# Reading antibody substitutions against a Streptomyces ArsR/SmtB regulator

The target is a metalloregulator ArsR/SmtB family transcription factor from Streptomyces.

Target sequence: MDAQQTRAAVAVLKALADPTRFTVLWELGRGERPVGELAELAGVQVAAVSQHLARLRSAGLVVSRREGTRIYYRAAGDHVRALLEDAFLVAGAVADSPGARRRPGPDA

Starting antibody Fv, numbered sequentially along each chain: VH: QVQLVQSGAEVKKPGASVKVSCKASGYTLTDHYMHWVRQAPGQGLEWVGWIKPSVGGTFYAQKFRGRVTMTRDTSISTAYMELSRLRSDDTAVYYCARGQSFSLRTMDVLDPWGRGTLVTVSS VL: QAVLTQPPSVSGAPGQRVTISCTGSSSQTIKFYPVHWYQQLPGTAPKLLIYENNKRPSGVPDRFSGSKSGTSASLAITGLQAEDEADYYCQSVVGMGMELVFGGGTQLTVL

Predicted structure:
Amino acid sequence: MDAQQTRAAVAVLKALADPTRFTVLWELGRGERPVGELAELAGVQVAAVSQHLARLRSAGLVVSRREGTRIYYRAAGDHVRALLEDAFLVAGAVADSPGARRRPGPDA
Amino acid sequence: QVQLVQSGAEVKKPGASVKVSCKASGYTLTDHYMHWVRQAPGQGLEWVGWIKPSVGGTFYAQKFRGRVTMTRDTSISTAYMELSRLRSDDTAVYYCARGQSFSLRTMDVLDPWGRGTLVTVSS
Amino acid sequence: QAVLTQPPSVSGAPGQRVTISCTGSSSQTIKFYPVHWYQQLPGTAPKLLIYENNKRPSGVPDRFSGSKSGTSASLAITGLQAEDEADYYCQSVVGMGMELVFGGGTQLTVL
Repeated sequence: MDAQQTRAAVAVLKALADPTRFTVLWELGRGERPVGELAELAGVQVAAVSQHLARLRSAGLVVSRREGTRIYYRAAGDHVRALLEDAFLVAGAVADSPGARRRPGPDA
Repeated sequence: QVQLVQSGAEVKKPGASVKVSCKASGYTLTDHYMHWVRQAPGQGLEWVGWIKPSVGGTFYAQKFRGRVTMTRDTSISTAYMELSRLRSDDTAVYYCARGQSFSLRTMDVLDPWGRGTLVTVSS
Repeated sequence: QAVLTQPPSVSGAPGQRVTISCTGSSSQTIKFYPVHWYQQLPGTAPKLLIYENNKRPSGVPDRFSGSKSGTSASLAITGLQAEDEADYYCQSVVGMGMELVFGGGTQLTVL
């Protein structure tokens, strides 16, 4: 992996390094949603969600479509959901102590 | 033909552990989440947790954390659920059920279900 | 308190329409997440009946239908038949979609 690829990967992770932005992207992995619904799900103001969505869009993690005066967002693809799931699973393994519970261990 | 074949009924004493198996056929085990759901006699369905077989990651209902361990052996297309420190109120039929893991909207749809494994905990 | 509430029982005569409700205890369960329905015939494992609120898998007759509005979902069975006598469970998610939750189940009796 060259330095440009490393920087791109780090930029994706930096885009997710915020609890609200993580939550917003997570809920977009469940299906397309308008900004107002995301604000309600994340428990923040619409203006804040819009700023978070702009950052996620710049990182290539969400896409949008316009329908009249409304803008709908969705996760850019299944790989985005997979990334969030793995982050959650890794965090769970760290919280459960070393190694043995991060995933089901091999029997014996 | 997608099938989930579970191990046979078990009788255990309080304090023991039980390990139930679920062999998948007709699809690739690592393409879908596997869920475990139990049903005590005369009672409703209670979700126990899931495993993502491709990586072995798990998520358990709070009630079972610390007592349940879900594992898999991809070489024989089999998922396992082990429940320890058994109590009489753990008596139930334990089902495995395949989750839709590759749709952003449907990972939580359970189809098909195994036939169930009766675990009886009695002194 | 139950997260998803269903009536414990419903009944109907052959040919009639019955509905089974599923109500979320929080405004952020059913409102923002899909509802699925399972049929459990006596002595058998549950079987997927309706997914994603209103979709029928192959092999499920069109007399079964689902709907969702706000924090409530409904399963409707028209042209009620004796073989519809079963337990019915709604299911959704909590915990940002990581945890599954079932309703308490509804026993349908065909009179």

All structures and binding outcomes described here are computed predictions, and none comes from a laboratory measurement.

## Trial 1: light F32V

Light F32V, in CDR-L1, makes the modelled interaction much weaker than that of the starting design. The phenylalanine lies against target E37, E40 and L41 and forms a backbone hydrogen bond with target R33. With valine, the antibody cannot be placed reliably, so its contacts are unknown. A small side chain probably cannot cover the surface that the ring spans. The starting design remains the running best.

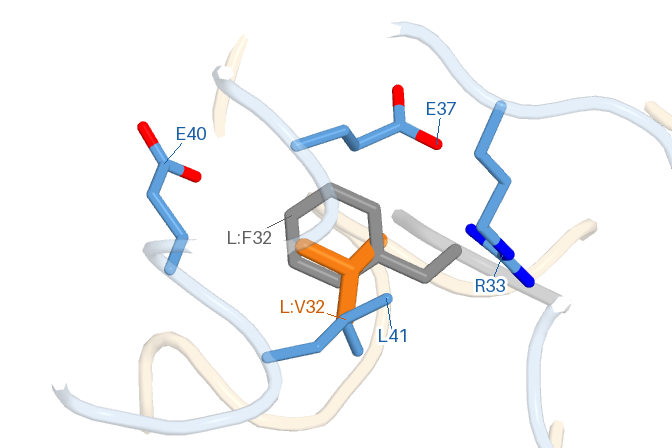
Light F32V is shown with the old side chain in gray, the new one in orange, and target R33, E37, E40 and L41 in blue. These views use one predicted model apiece and draw its polar contacts as dashes; a bond that most other predictions lack is treated as absent in the text.

## Trial 2: heavy W50Y

With heavy W50Y, in CDR-H2, the modelled interaction is essentially unchanged. Tryptophan rests against target L89, whereas the smaller tyrosine only grazes it. Close packing at this spot seems to contribute little in this design, at least while an aromatic ring remains. The substitution is not kept.

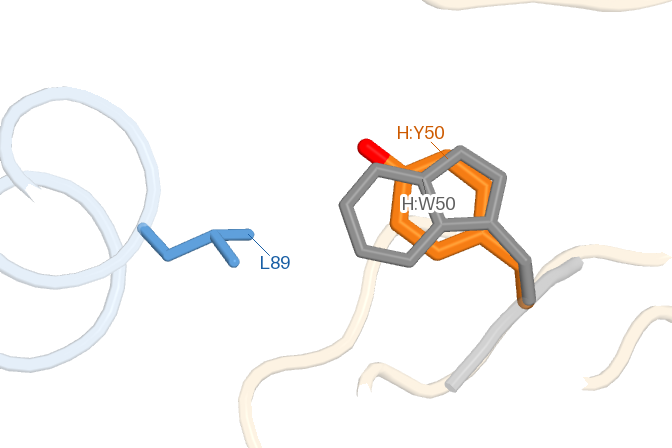
Heavy W50Y is shown beside target L89.

## Trial 3: heavy R105F

Heavy R105F, in CDR-H3, makes the modelled interaction much stronger. Arginine only skims target G29, R30 and G31, but phenylalanine nestles among target W26, G29, R30, R81 and L84. The antibody also shifts, bringing heavy W50 against target F88 and heavy L104 against target W26 and E85.

A neutral ring plausibly suits this site because it can cover hydrophobic groups and the carbon stems of the target's arginines without bringing another positive charge near them. This variant becomes the running best.

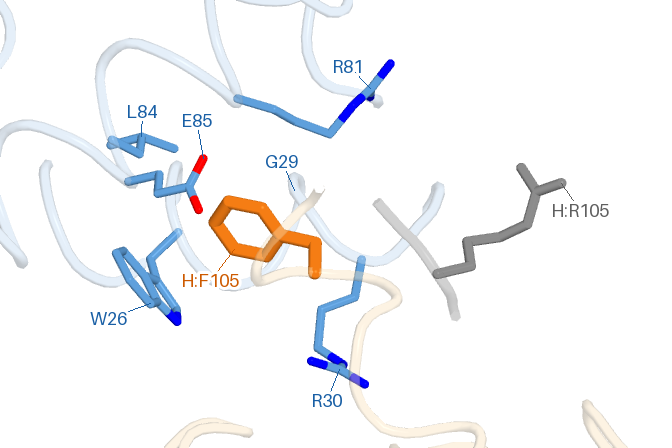
Heavy R105F is shown among target W26, G29, R30, R81, L84 and E85, with the old antibody laid onto the new pose.

## Trial 4: light Q28V

The modelled interaction holds about steady after light Q28V, in CDR-L1. Glutamine hydrogen-bonds to the backbone of target E40 and leans on target L41. Valine loses the bond and hardly reaches L41. A hydrogen bond can be worth little when water offers a similar partner, which may apply here. The running best keeps glutamine.

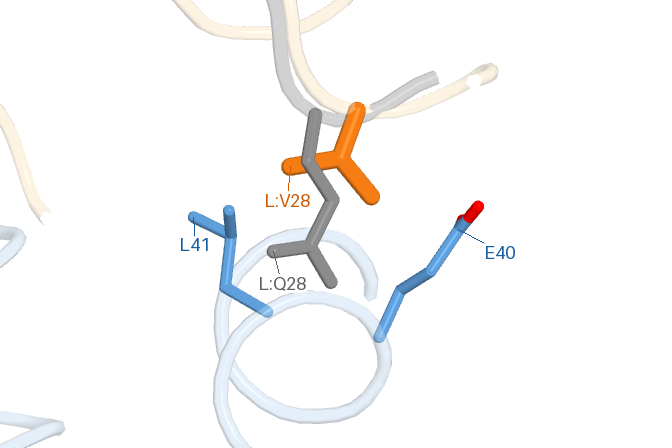
Light Q28V is shown with target E40 and L41.

## Trial 5: heavy K52Y and heavy F59V

Together, the CDR-H2 substitutions heavy K52Y and heavy F59V weaken the modelled interaction. Tyrosine keeps the lysine's contact with target L89 but gives up its salt bridge to target E85. Valine scarcely reaches target F88, where phenylalanine makes firm contact. Heavy Y33 also loses its hydrogen bond to target E85, and heavy W50 leaves target L89.

New contacts from heavy S103 and F105 to target E85, and from heavy L104 to target F88, apparently fail to compensate. The lost charge, the lost ring or both could be responsible, and neither substitution is kept.

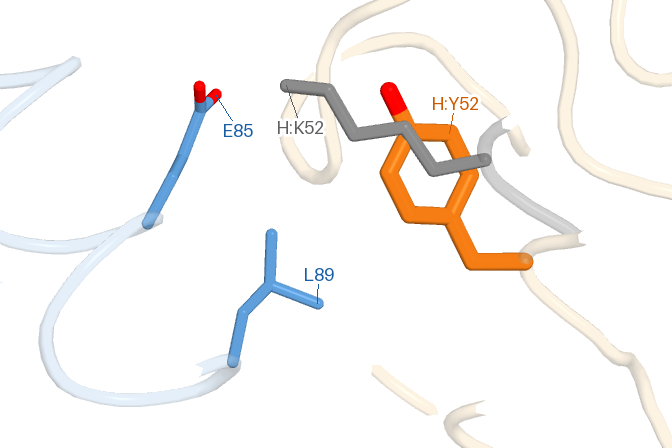
Heavy K52Y is shown with target E85 and L89.

## Trial 6: light M98V

Light M98V, in CDR-L3, strengthens the modelled interaction. Methionine and valine both sit against target W26 and F88, so this residue's own partners do not explain the gain. Nearby, however, heavy L104 now reaches target F88. A compact, less flexible side chain may let the surrounding hydrophobic groups fit together better. Light V98 joins heavy F105 in the running best.

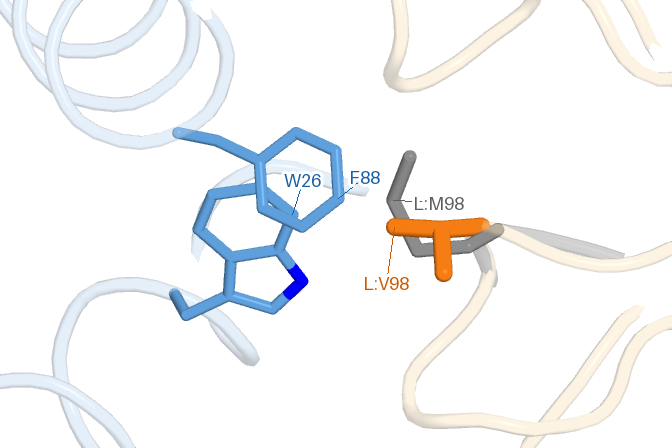
Light M98V is shown next to target W26 and F88.

## Trial 7: heavy F105G and light Y33R

When heavy F105G is paired with light Y33R, in CDR-L1, the modelled interaction gets much weaker. Glycine retains no stable contact with the target, giving up the ring's packing and a backbone hydrogen bond to target R30. On the light chain, tyrosine hydrogen-bonds to target E27 and lies against target E27, R30 and L41. Arginine instead forms a salt bridge with E27, but puts its positive charge near target R33.

The antibody shifts, and heavy L104 loses target W26 and E85, although heavy K52 gains a salt bridge to target D86. Lost packing and charge repulsion are both plausible costs that this pair cannot separate. Both substitutions are dropped.

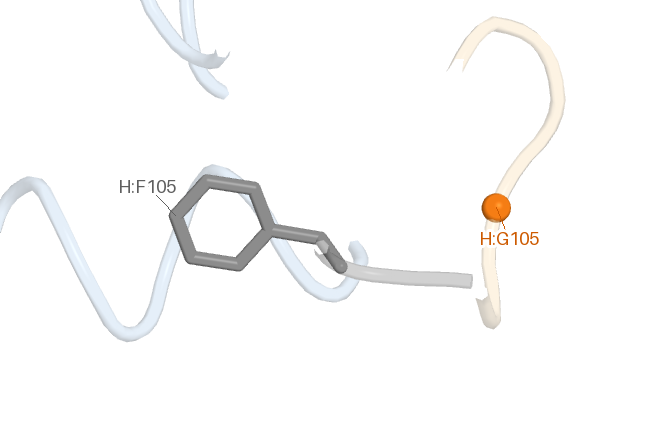
Heavy F105G is shown with the old antibody laid onto the new pose and no target residue near enough to draw.

## Trial 8: heavy L104Y

Heavy L104Y, in CDR-H3, gives a weaker modelled interaction. Leucine fits against target W26, E85 and F88 and makes a backbone hydrogen bond with E85. Tyrosine still meets W26 and E85, but loses both F88 and the bond. Its long, flat ring probably fits this space less well than a branched aliphatic group. Leucine stays in the running best.

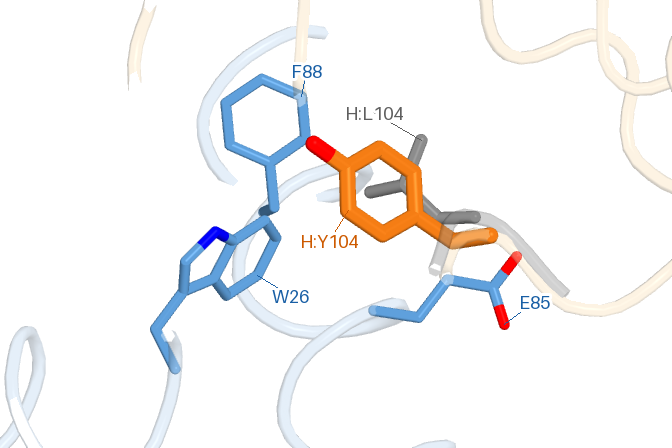
Heavy L104Y is shown with target W26, E85 and F88.

## Trial 9: heavy F105S

The modelled interaction weakens sharply with heavy F105S. Of the phenylalanine's partners, target W26, G29, R30, R81 and L84, serine keeps only R30. The backbone hydrogen bond to R30 now comes from heavy L104, which loses its contact with target F88. Serine appears too small and polar to fill the ring's place, and it is not carried forward.

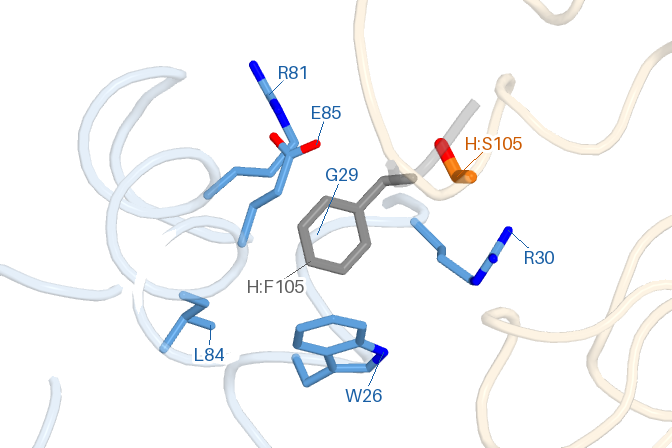
Heavy F105S is shown among target W26, G29, R30, R81, L84 and E85.

## Trial 10: heavy F105T

Heavy F105T leaves the modelled interaction weaker than that of the running best. Threonine preserves contact with target W26 and G29 and a backbone hydrogen bond to target R30, but falls short of target R81 and L84. Its extra methyl group may explain why the loss is milder than with serine. Phenylalanine, which spans the whole site, is retained.

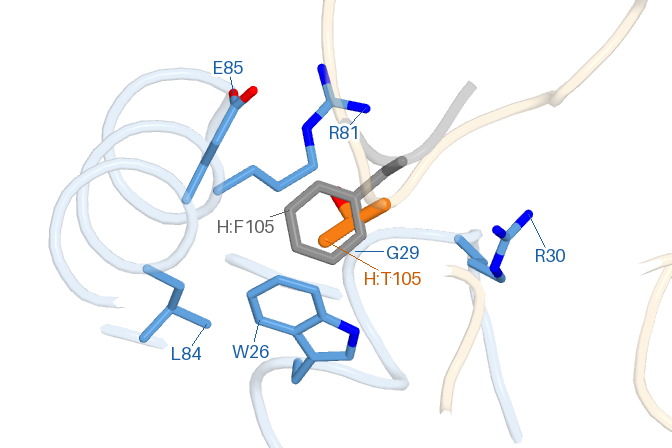
Heavy F105T is shown with target W26, G29, R30, R81, L84 and E85.

## Trial 11: light V98I

Light V98I makes no appreciable difference to the modelled interaction. Isoleucine touches target W26 and F88 just as valine does. Both are hydrophobic and branch close to the backbone, unlike methionine, so shape may matter more here than an added carbon. The running best keeps valine.

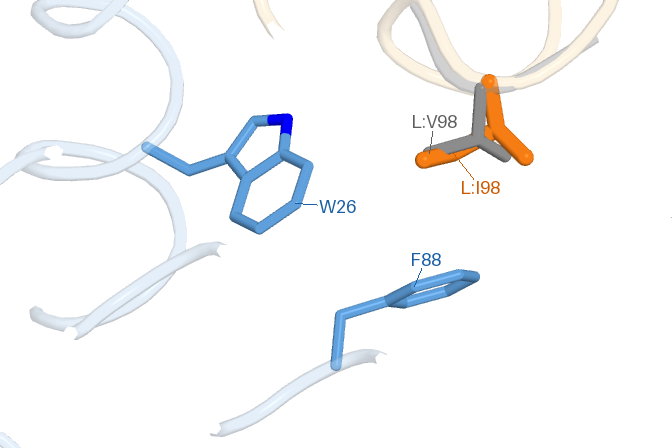
Light V98I is shown beside target W26 and F88.

## Trial 12: heavy L104I and light F32Y

Combining heavy L104I with light F32Y makes the modelled interaction stronger. Isoleucine retains the leucine's contacts with target W26, E85 and F88, including the backbone hydrogen bond. Tyrosine preserves the ring's packing against target E37, E40 and L41 and the backbone bond to target R33, while adding a hydrogen bond to E40. Light S27 also gains a hydrogen bond to target E40.

A hydroxyl suits this acidic patch, but isoleucine could also fit its site more snugly, so the gain belongs to the pair. Both substitutions enter the running best.

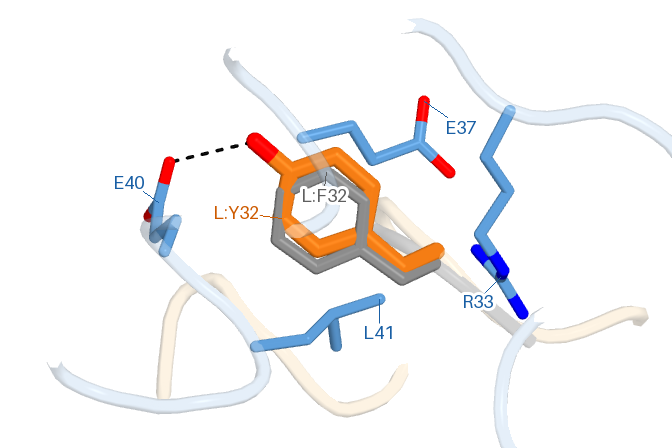
Light F32Y is shown with target R33, E37, E40 and L41.

## Trial 13: heavy G57A and light Y32F

With heavy G57A, in CDR-H2, and light Y32F, the modelled interaction stays about level. Alanine settles against target L89, which glycine only brushes. Phenylalanine loses the hydrogen bond to target E40 but keeps the tyrosine's other contacts. Either both changes matter little, or the added packing offsets the lost bond. The running best is unchanged.

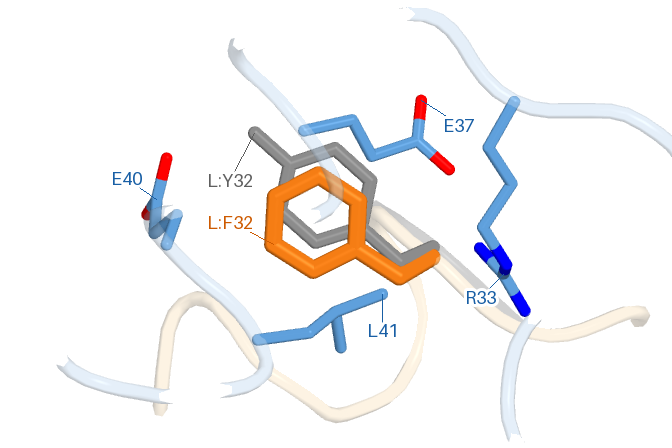
Light Y32F is shown beside target R33, E37, E40 and L41.

## Trial 14: light Y33F and light V98N

Light Y33F and light V98N together yield a weaker modelled interaction. Lacking a hydroxyl, phenylalanine loses the hydrogen bond to target E27, though it keeps target L41 and meets target R30. Asparagine holds on to target F88 but loses target W26. Light M96 also parts from target T23, while light G97 gains a backbone hydrogen bond to target R30.

The cost may come from the missing bond to E27, from placing a polar amide beside aromatic rings, or from both. Neither substitution is kept.

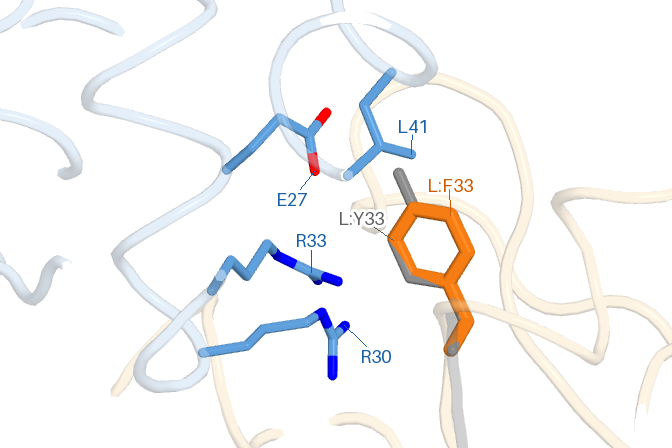
Light Y33F is shown with target E27, R30, R33 and L41.

## Trial 15: heavy I104E and light Y33H

The modelled interaction becomes much weaker with heavy I104E and light Y33H. Glutamate makes no lasting contact where isoleucine meets target W26, E85 and F88. Histidine keeps the hydrogen bond to target E27 and lies against that residue instead of target L41. The antibody shifts: despite some new contacts, heavy F105 loses target W26 and its bond to target R30, and heavy W50 loses target L89.

A negative charge is probably unwelcome between aromatic rings and another glutamate, although histidine may share the responsibility. The pair is discarded.

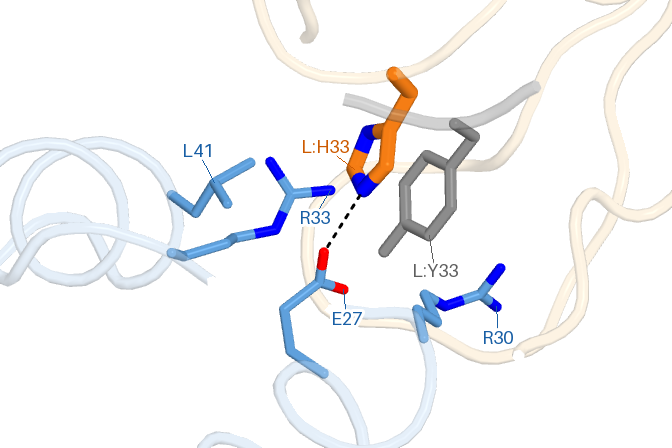
Light Y33H is shown with target E27, R30, R33 and L41.

## The final design

The best design overall is the one from trial 12, carrying heavy L104I, heavy R105F, light F32Y and light M98V. Its modelled interaction is much stronger than that of the starting design, and its interface is predicted with confidence.

Final sequence: VH: QVQLVQSGAEVKKPGASVKVSCKASGYTLTDHYMHWVRQAPGQGLEWVGWIKPSVGGTFYAQKFRGRVTMTRDTSISTAYMELSRLRSDDTAVYYCARGQSFSIFTMDVLDPWGRGTLVTVSS VL: QAVLTQPPSVSGAPGQRVTISCTGSSSQTIKYYPVHWYQQLPGTAPKLLIYENNKRPSGVPDRFSGSKSGTSASLAITGLQAEDEADYYCQSVVGMGVELVFGGGTQLTVL

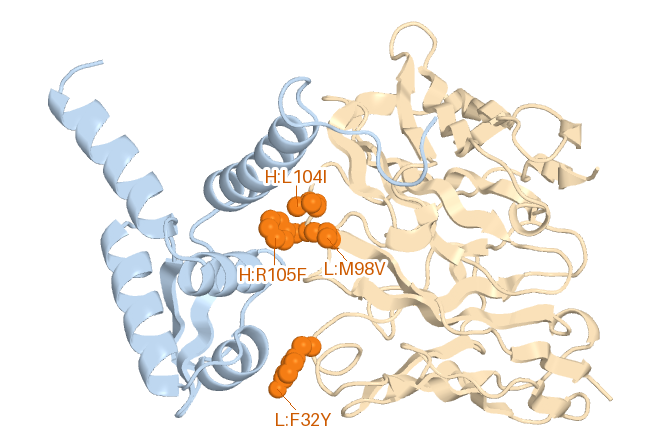
The whole final complex is shown with the target in pale blue, the antibody in pale orange, and side chains that differ from the start as orange spheres.

## What this target wants from a binder

The predictions favor hydrophobic side chains of the right shape around target W26, L84 and F88. The clearest preference is for phenylalanine at heavy 105. Beside it, they favor a branched aliphatic residue at heavy 104, and valine or isoleucine at light 98.

Along target E37, E40 and L41, they favor an aromatic ring at light 32, either tyrosine or phenylalanine. The best model also pairs light Y33 with target E27, heavy Y33 and K52 with target E85, and heavy W50 and F59 with target F88, though the separate worth of these contacts is not established.

The predictions argue against arginine or small residues at heavy 105, tyrosine at heavy 104 and valine at light 32. Paired substitutions suggest, less firmly, avoiding an acid at heavy 104, a positive charge at light 33 and a polar side chain at light 98.